# A nanobody against the AbiEii toxin

The surface in question lies on AbiEii, the nucleotidyl transferase toxin of a bacterial type IV toxin-antitoxin system. It is built mostly from helices and loops, with aromatic and aliphatic side chains interspersed among polar and charged ones.

Target sequence: MRRFLPGYRKKNTTMNALYEAAREVCDFMAKRQWKFCIIGGLAVMRWGEARVTQDVDFTLITGFGNEEDFIEPLLDHFSGRIADAASFALANRVLLLQTSSEIPFDISLGALPYEEKIIENATLFSFDDNTVVPTCSADDLFIMKLFAAREKDWRDAEGIVLRQGKKLNLSYISSYLGQLCSATDRPEILDVARRILEGKP

Starting nanobody: QVQLVESGGGMVQPGGSLRLSCAASGFNISRSYMSWVRRAPGKGPEWVSYIYGPDGEILYADSVKGRFTISRDNAKNTLYLQMNSLKPEDTALYYCARIVFLLPGKNYWGQGTQVTVSS

Numbering runs sequentially along each chain, without an antibody scheme. Every structure and outcome here was predicted by computation, and none was tested at the bench.

## The CDR1 and CDR3 loops

The first variant was R31S in CDR1. The starting nanobody could not be placed reliably on the target, so its Arg31 had no assignable partners. The replacement probably left it binding about as tightly, with its position still unresolved, and the starting design remained the running best.

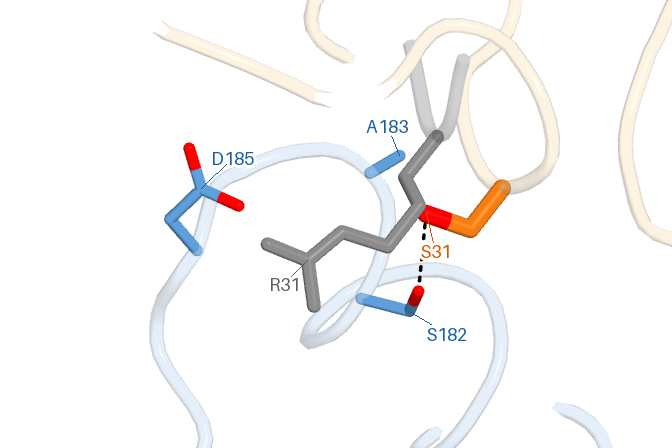
R31S, with the old side chain gray, the new one orange, and target Ser182, Ala183 and Asp185 blue. Throughout, dashed lines are the polar contacts of just the one model drawn; the text counts only contacts that most of the models share.

S32E/P104M changed the binder's Ser32 in CDR1 and Pro104 in CDR3, neither with known contacts. With both replacements made, binding was likely to be poorer. No dependable arrangement emerged to explain why.

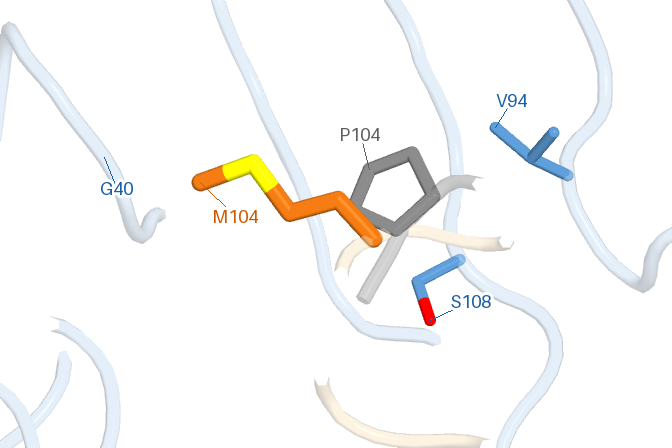
P104M with target Gly40, Val94 and Ser108.

K106R exchanged the binder's Lys106, likewise unplaced, for another positive residue. The predicted consequence for complex formation was little or no difference, and it was not kept. The arginine only grazed target Ala148 and Arg150, apparently adding little.

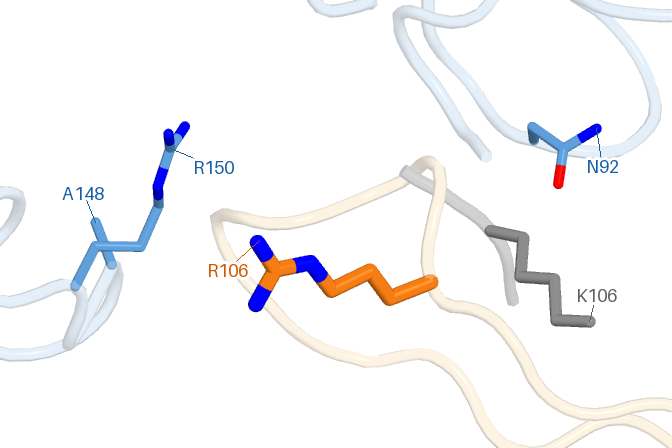
K106R with target Asn92, Ala148 and Arg150.

R98E/P104L reversed the charge of Arg98 and removed the ring of Pro104, both CDR3 residues without defined partners. Given this pair, the nanobody was expected to bind worse. Its placement stayed uncertain, leaving the loss unexplained.

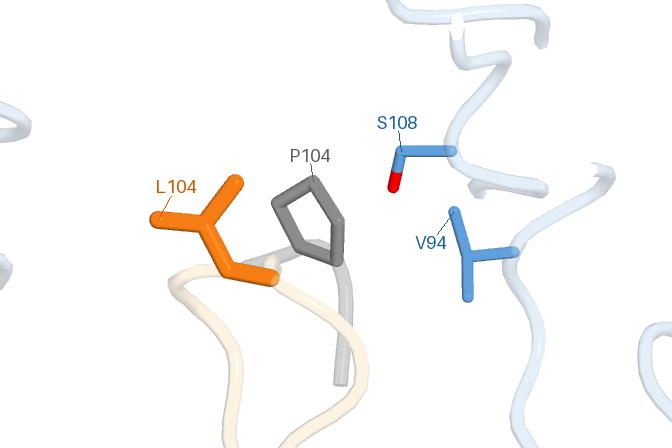
P104L with target Val94 and Ser108.

L103Q put an amide in place of the binder's Leu103, whose contacts were also unknown. Against the running best, this was predicted to make a better binder, and it was carried forward. The complex now had a defined geometry, with Gln103 hydrogen bonding to the backbone of target Phe147. A leucine side chain cannot make that bond, which plausibly helped locate CDR3.

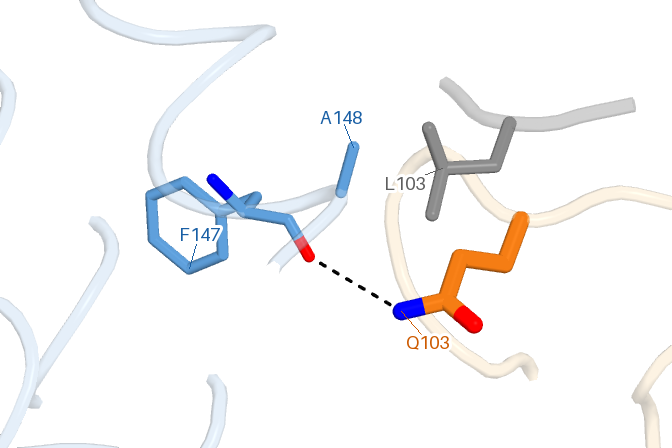
L103Q with target Phe147 and Ala148.

## Around target Leu112 and Phe147

L59D/N107Y altered Leu59 in CDR2, which brushed target Ala111 and Pro113, and Asn107 in CDR3, which brushed target Ala91. The pair probably loosened binding and was dropped. The nanobody no longer settled reliably; a carboxylate near nonpolar residues may have been costly, but the larger tyrosine could equally have been responsible.

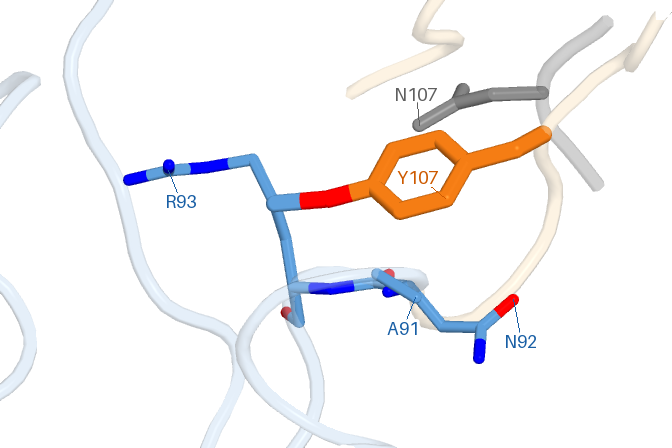
N107Y with target Ala91, Asn92 and Arg93.

Y33D/L102F changed two packing residues. The binder's Tyr33 had rested against target Leu112, Ala183 and Thr184, and its Leu102 against target Tyr114, Met144 and Phe147. With both replaced, binding was likely to be far poorer, and no clear placement survived. Trading an aromatic ring for a charge beside target Leu112 could explain this, although the replacements were not separated.

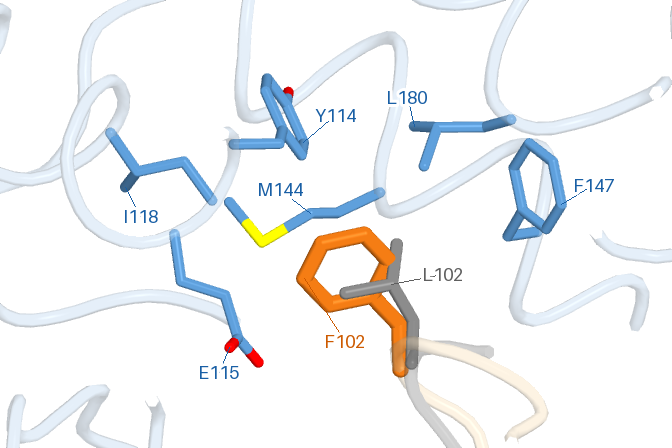
L102F with target Tyr114, Ile118, Met144 and Phe147.

In Y50W/F101L, the binder's Tyr50 had contacted target Phe64 and Leu112, while its Phe101 had spanned target Leu112, Tyr114, Phe147, Leu180 and Thr184. The computed effect on complex formation was a loss, and the geometry became uncertain. Both new residues were hydrophobic, which suggested that shape mattered at one or both sites.

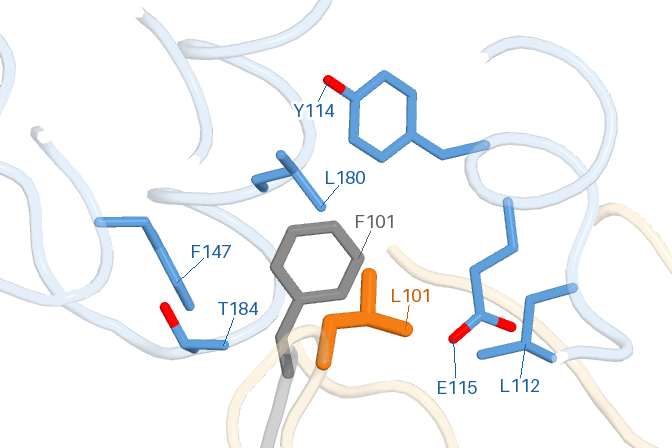
F101L with target Leu112, Tyr114, Phe147 and Leu180.

R31T/E57F replaced the binder's Arg31, which lay against target Asp185 and shared a main-chain hydrogen bond with it, and its Glu57, which skimmed target Pro113. So modified, the nanobody was expected to bind worse. Without a trustworthy complex, the loss could not be traced to either position.

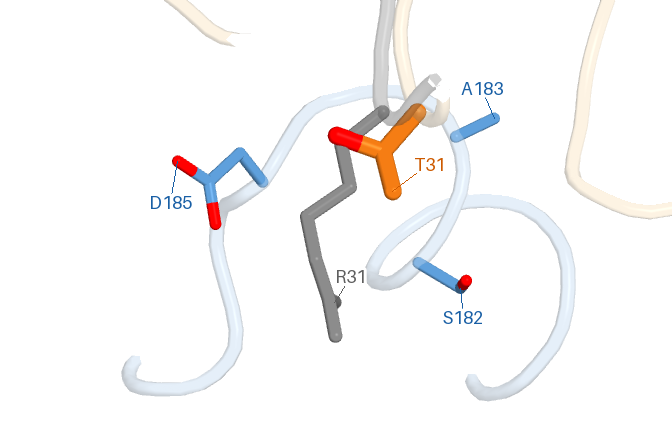
R31T with target Ser182, Ala183 and Asp185.

P54T/Q103L changed Pro54 in CDR2, in marginal contact with target Ser182, and reverted Gln103, the binder's link to the target Phe147 backbone. The prediction was a poorer binder than the running best, which still carried only L103Q. Placement again became unreliable, consistent with an anchoring role for the glutamine, though P54T may have contributed.

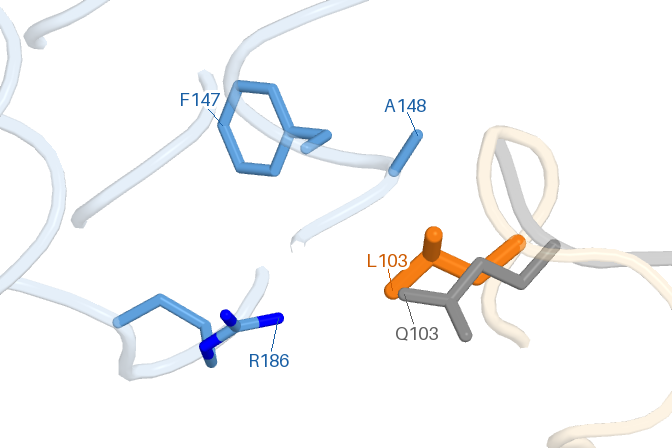
Q103L with target Phe147, Ala148 and Arg186.

## CDR3 and the target helices

F101P/L102F changed adjacent CDR3 residues. Both had touched target Tyr114 and Phe147, with Phe101 also covering target Leu112, Leu180 and Thr184, and Leu102 reaching target Met144. Together the replacements probably made binding far tighter, and this variant became the running best.

Pro101 retained contact with target Leu112 and Leu180, while Phe102 nestled among target Tyr114, Glu115, Ile118, Met144, Phe147 and Leu180. CDR1 adjusted too: Arg31 gave up its packing and main-chain bond with target Asp185 and leaned on target Ser182, Ser32 bonded to the target Ala183 backbone, and Tyr33 exchanged target Thr184 for Leu180. The compact, rigid proline may have shaped the loop and made room for the neighbouring ring. L102F had earlier appeared in a losing pair, so it could not be credited alone.

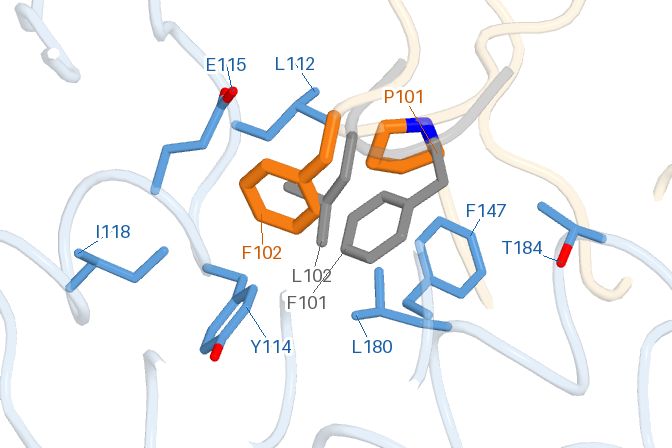
F101P/L102F with target Leu112, Tyr114, Ile118, Phe147 and Leu180.

R31F/P101M removed the binder's Arg31, then touching target Ser182 and salt bridged to target Asp185, and its Pro101, seated on target Leu112 and Leu180. With these replacements, binding was likely to be much poorer. Phe31 lay against target Asp185 and made a main-chain bond to target Thr184, while Met101 kept both leucine contacts and added target Tyr114. Among other shifts, the binder's Arg98 also lost its salt bridge to target Asp185. The extra packing apparently could not offset the lost charge pairing or loop rigidity.

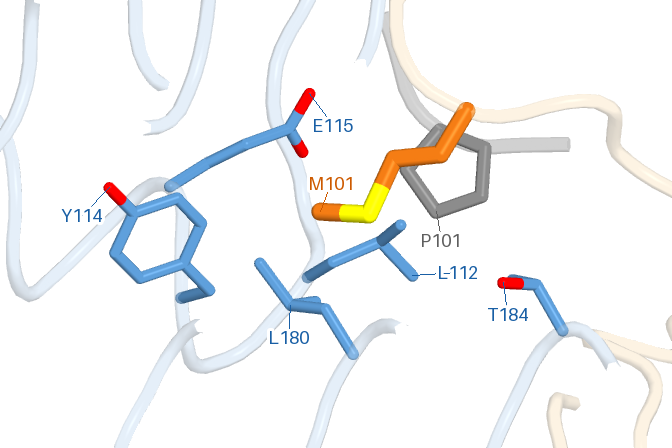
P101M with target Leu112, Tyr114 and Leu180.

Y52N/Q103F replaced the binder's Tyr52 and Gln103, which hydrogen bonded to the target backbone at Gln179 and Phe147, respectively. The modelled consequence was a loss in binding. Asn52 found no lasting partner, and Phe103 rested on target Phe147 and Ala148. Although the binder's Trp47 gained a main-chain bond to target Gly65, one or both of the original bonds seemed to be worth more.

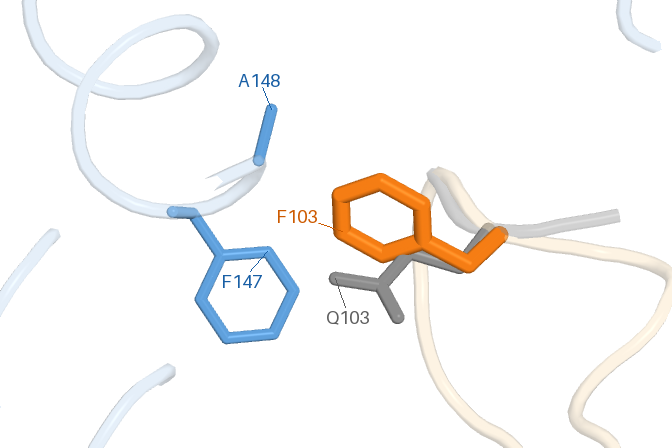
Q103F with target Phe147 and Ala148.

R31N/P101E again took the binder's Arg31 from target Ser182 and Asp185, and its Pro101 from target Leu112 and Leu180. Given this pair, the nanobody was expected to bind far worse. Asn31 contacted target Ser182 and Ala183, with a main-chain bond to the latter. Glu101 touched target Leu112 but sat close to target Glu115, where like charges presumably repelled. The binder's Phe102 lost contact with that target glutamate, and the Arg98 salt bridge broke again.

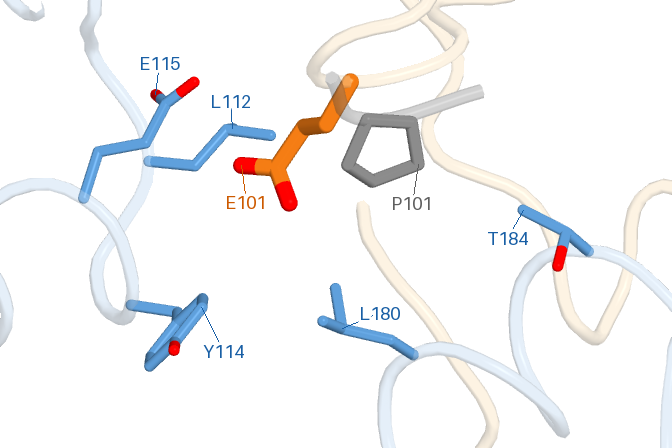
P101E with target Leu112, Glu115 and Leu180.

I58T/V100Y changed Ile58 in CDR2, which had no persistent target contact, and Val100 in CDR3, which just reached target Thr184. The result was predicted to be a better binder than the running best, and both replacements were kept. Tyr100 packed against target Thr184, Thr58 remained unengaged, and the binder's Ser32 lost its bond to target Ala183. The ring's longer reach was the likelier explanation, but an indirect effect of Thr58 could not be excluded.

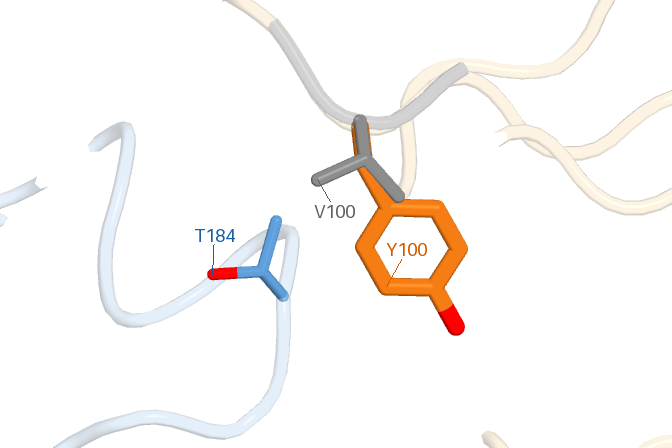
V100Y with target Thr184.

P101F restored the original residue in place of the binder's proline, which lay on target Leu112 and Leu180. This probably left binding far weaker, so the proline stayed. Phe101 touched both leucines and target Glu115, yet the binder's Arg98 lost its bonds to target Ala183 and Asp185, and its Ala61 parted from target Phe64. This single replacement isolated the value of proline in a loop carrying Phe102. Every substitute for that proline had broken the Arg98 salt bridge, suggesting that it organised contacts beyond its own.

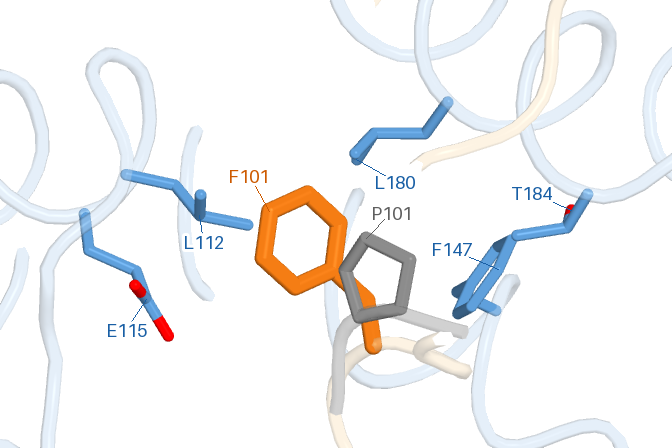
P101F with target Leu112, Glu115 and Leu180.

## The edges at target Asn92 and Ala183

S32A/G105L changed the binder's Ser32, lightly touching target Ala183, and its Gly105, lightly touching target Asn92. With both made, binding was likely to be better, and the pair was retained. Ala32 kept the same glancing contact, whereas Leu105 packed against target Asn92. Filling space that glycine had left empty plausibly helped, though neither replacement was tried alone.

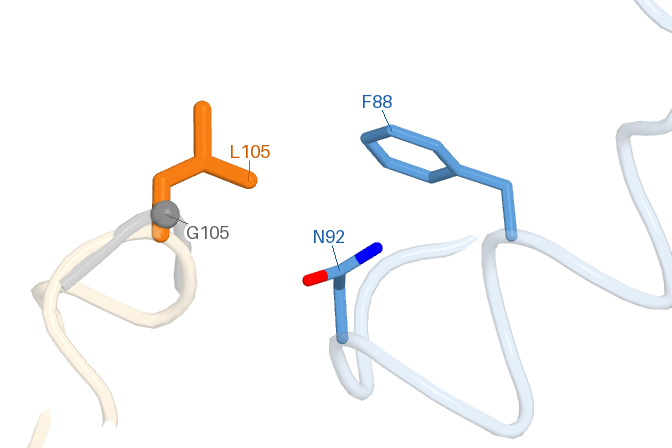
G105L with target Phe88 and Asn92.

## The interface as a whole

The best design overall carried S32A/I58T/V100Y/F101P/L102F/L103Q/G105L. It was predicted to bind far better than the start, through a confidently modelled interface.

Final sequence: QVQLVESGGGMVQPGGSLRLSCAASGFNISRAYMSWVRRAPGKGPEWVSYIYGPDGETLYADSVKGRFTISRDNAKNTLYLQMNSLKPEDTALYYCARIYPFQPLKNYWGQGTQVTVSS

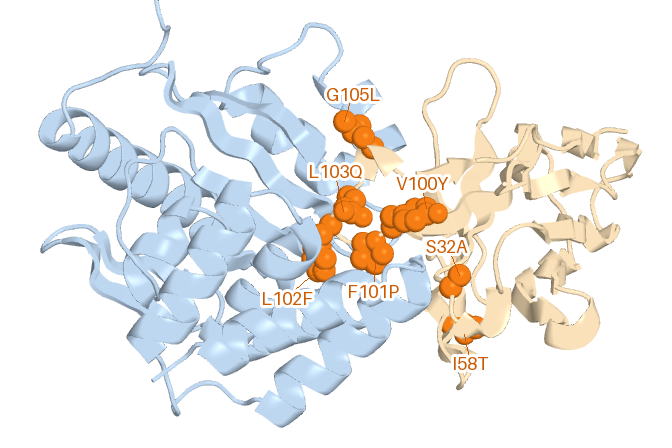
The final complex, with the target pale blue, the binder pale orange, and side chains that differ from the start as orange spheres.

The predictions favored a CDR3 with proline at 101 against target Leu112 and Leu180, beside an aromatic ring at 102 among target Tyr114, Ile118, Met144 and Phe147. They also favored a hydrogen-bonding glutamine at 103 for the target Phe147 backbone, and an arginine at 98 positioned to pair with target Asp185. Larger packing residues at binder positions 100 and 105 appeared useful, on the evidence of paired replacements only.

Around that loop, the binder's aromatic Tyr33 and Tyr50 covered target Leu112, while its Trp47, Tyr50, Leu59 and Ala61 gave target Phe64 a largely nonpolar surround. The predictions argued most clearly against bulky or acidic substitutes for Pro101 and hydrophobic substitutes for Gln103, and more tentatively against acidic residues at binder positions 33 and 59. Extra packing was not favored when it cost the hydrogen bond of Gln103 or the salt bridge of Arg98.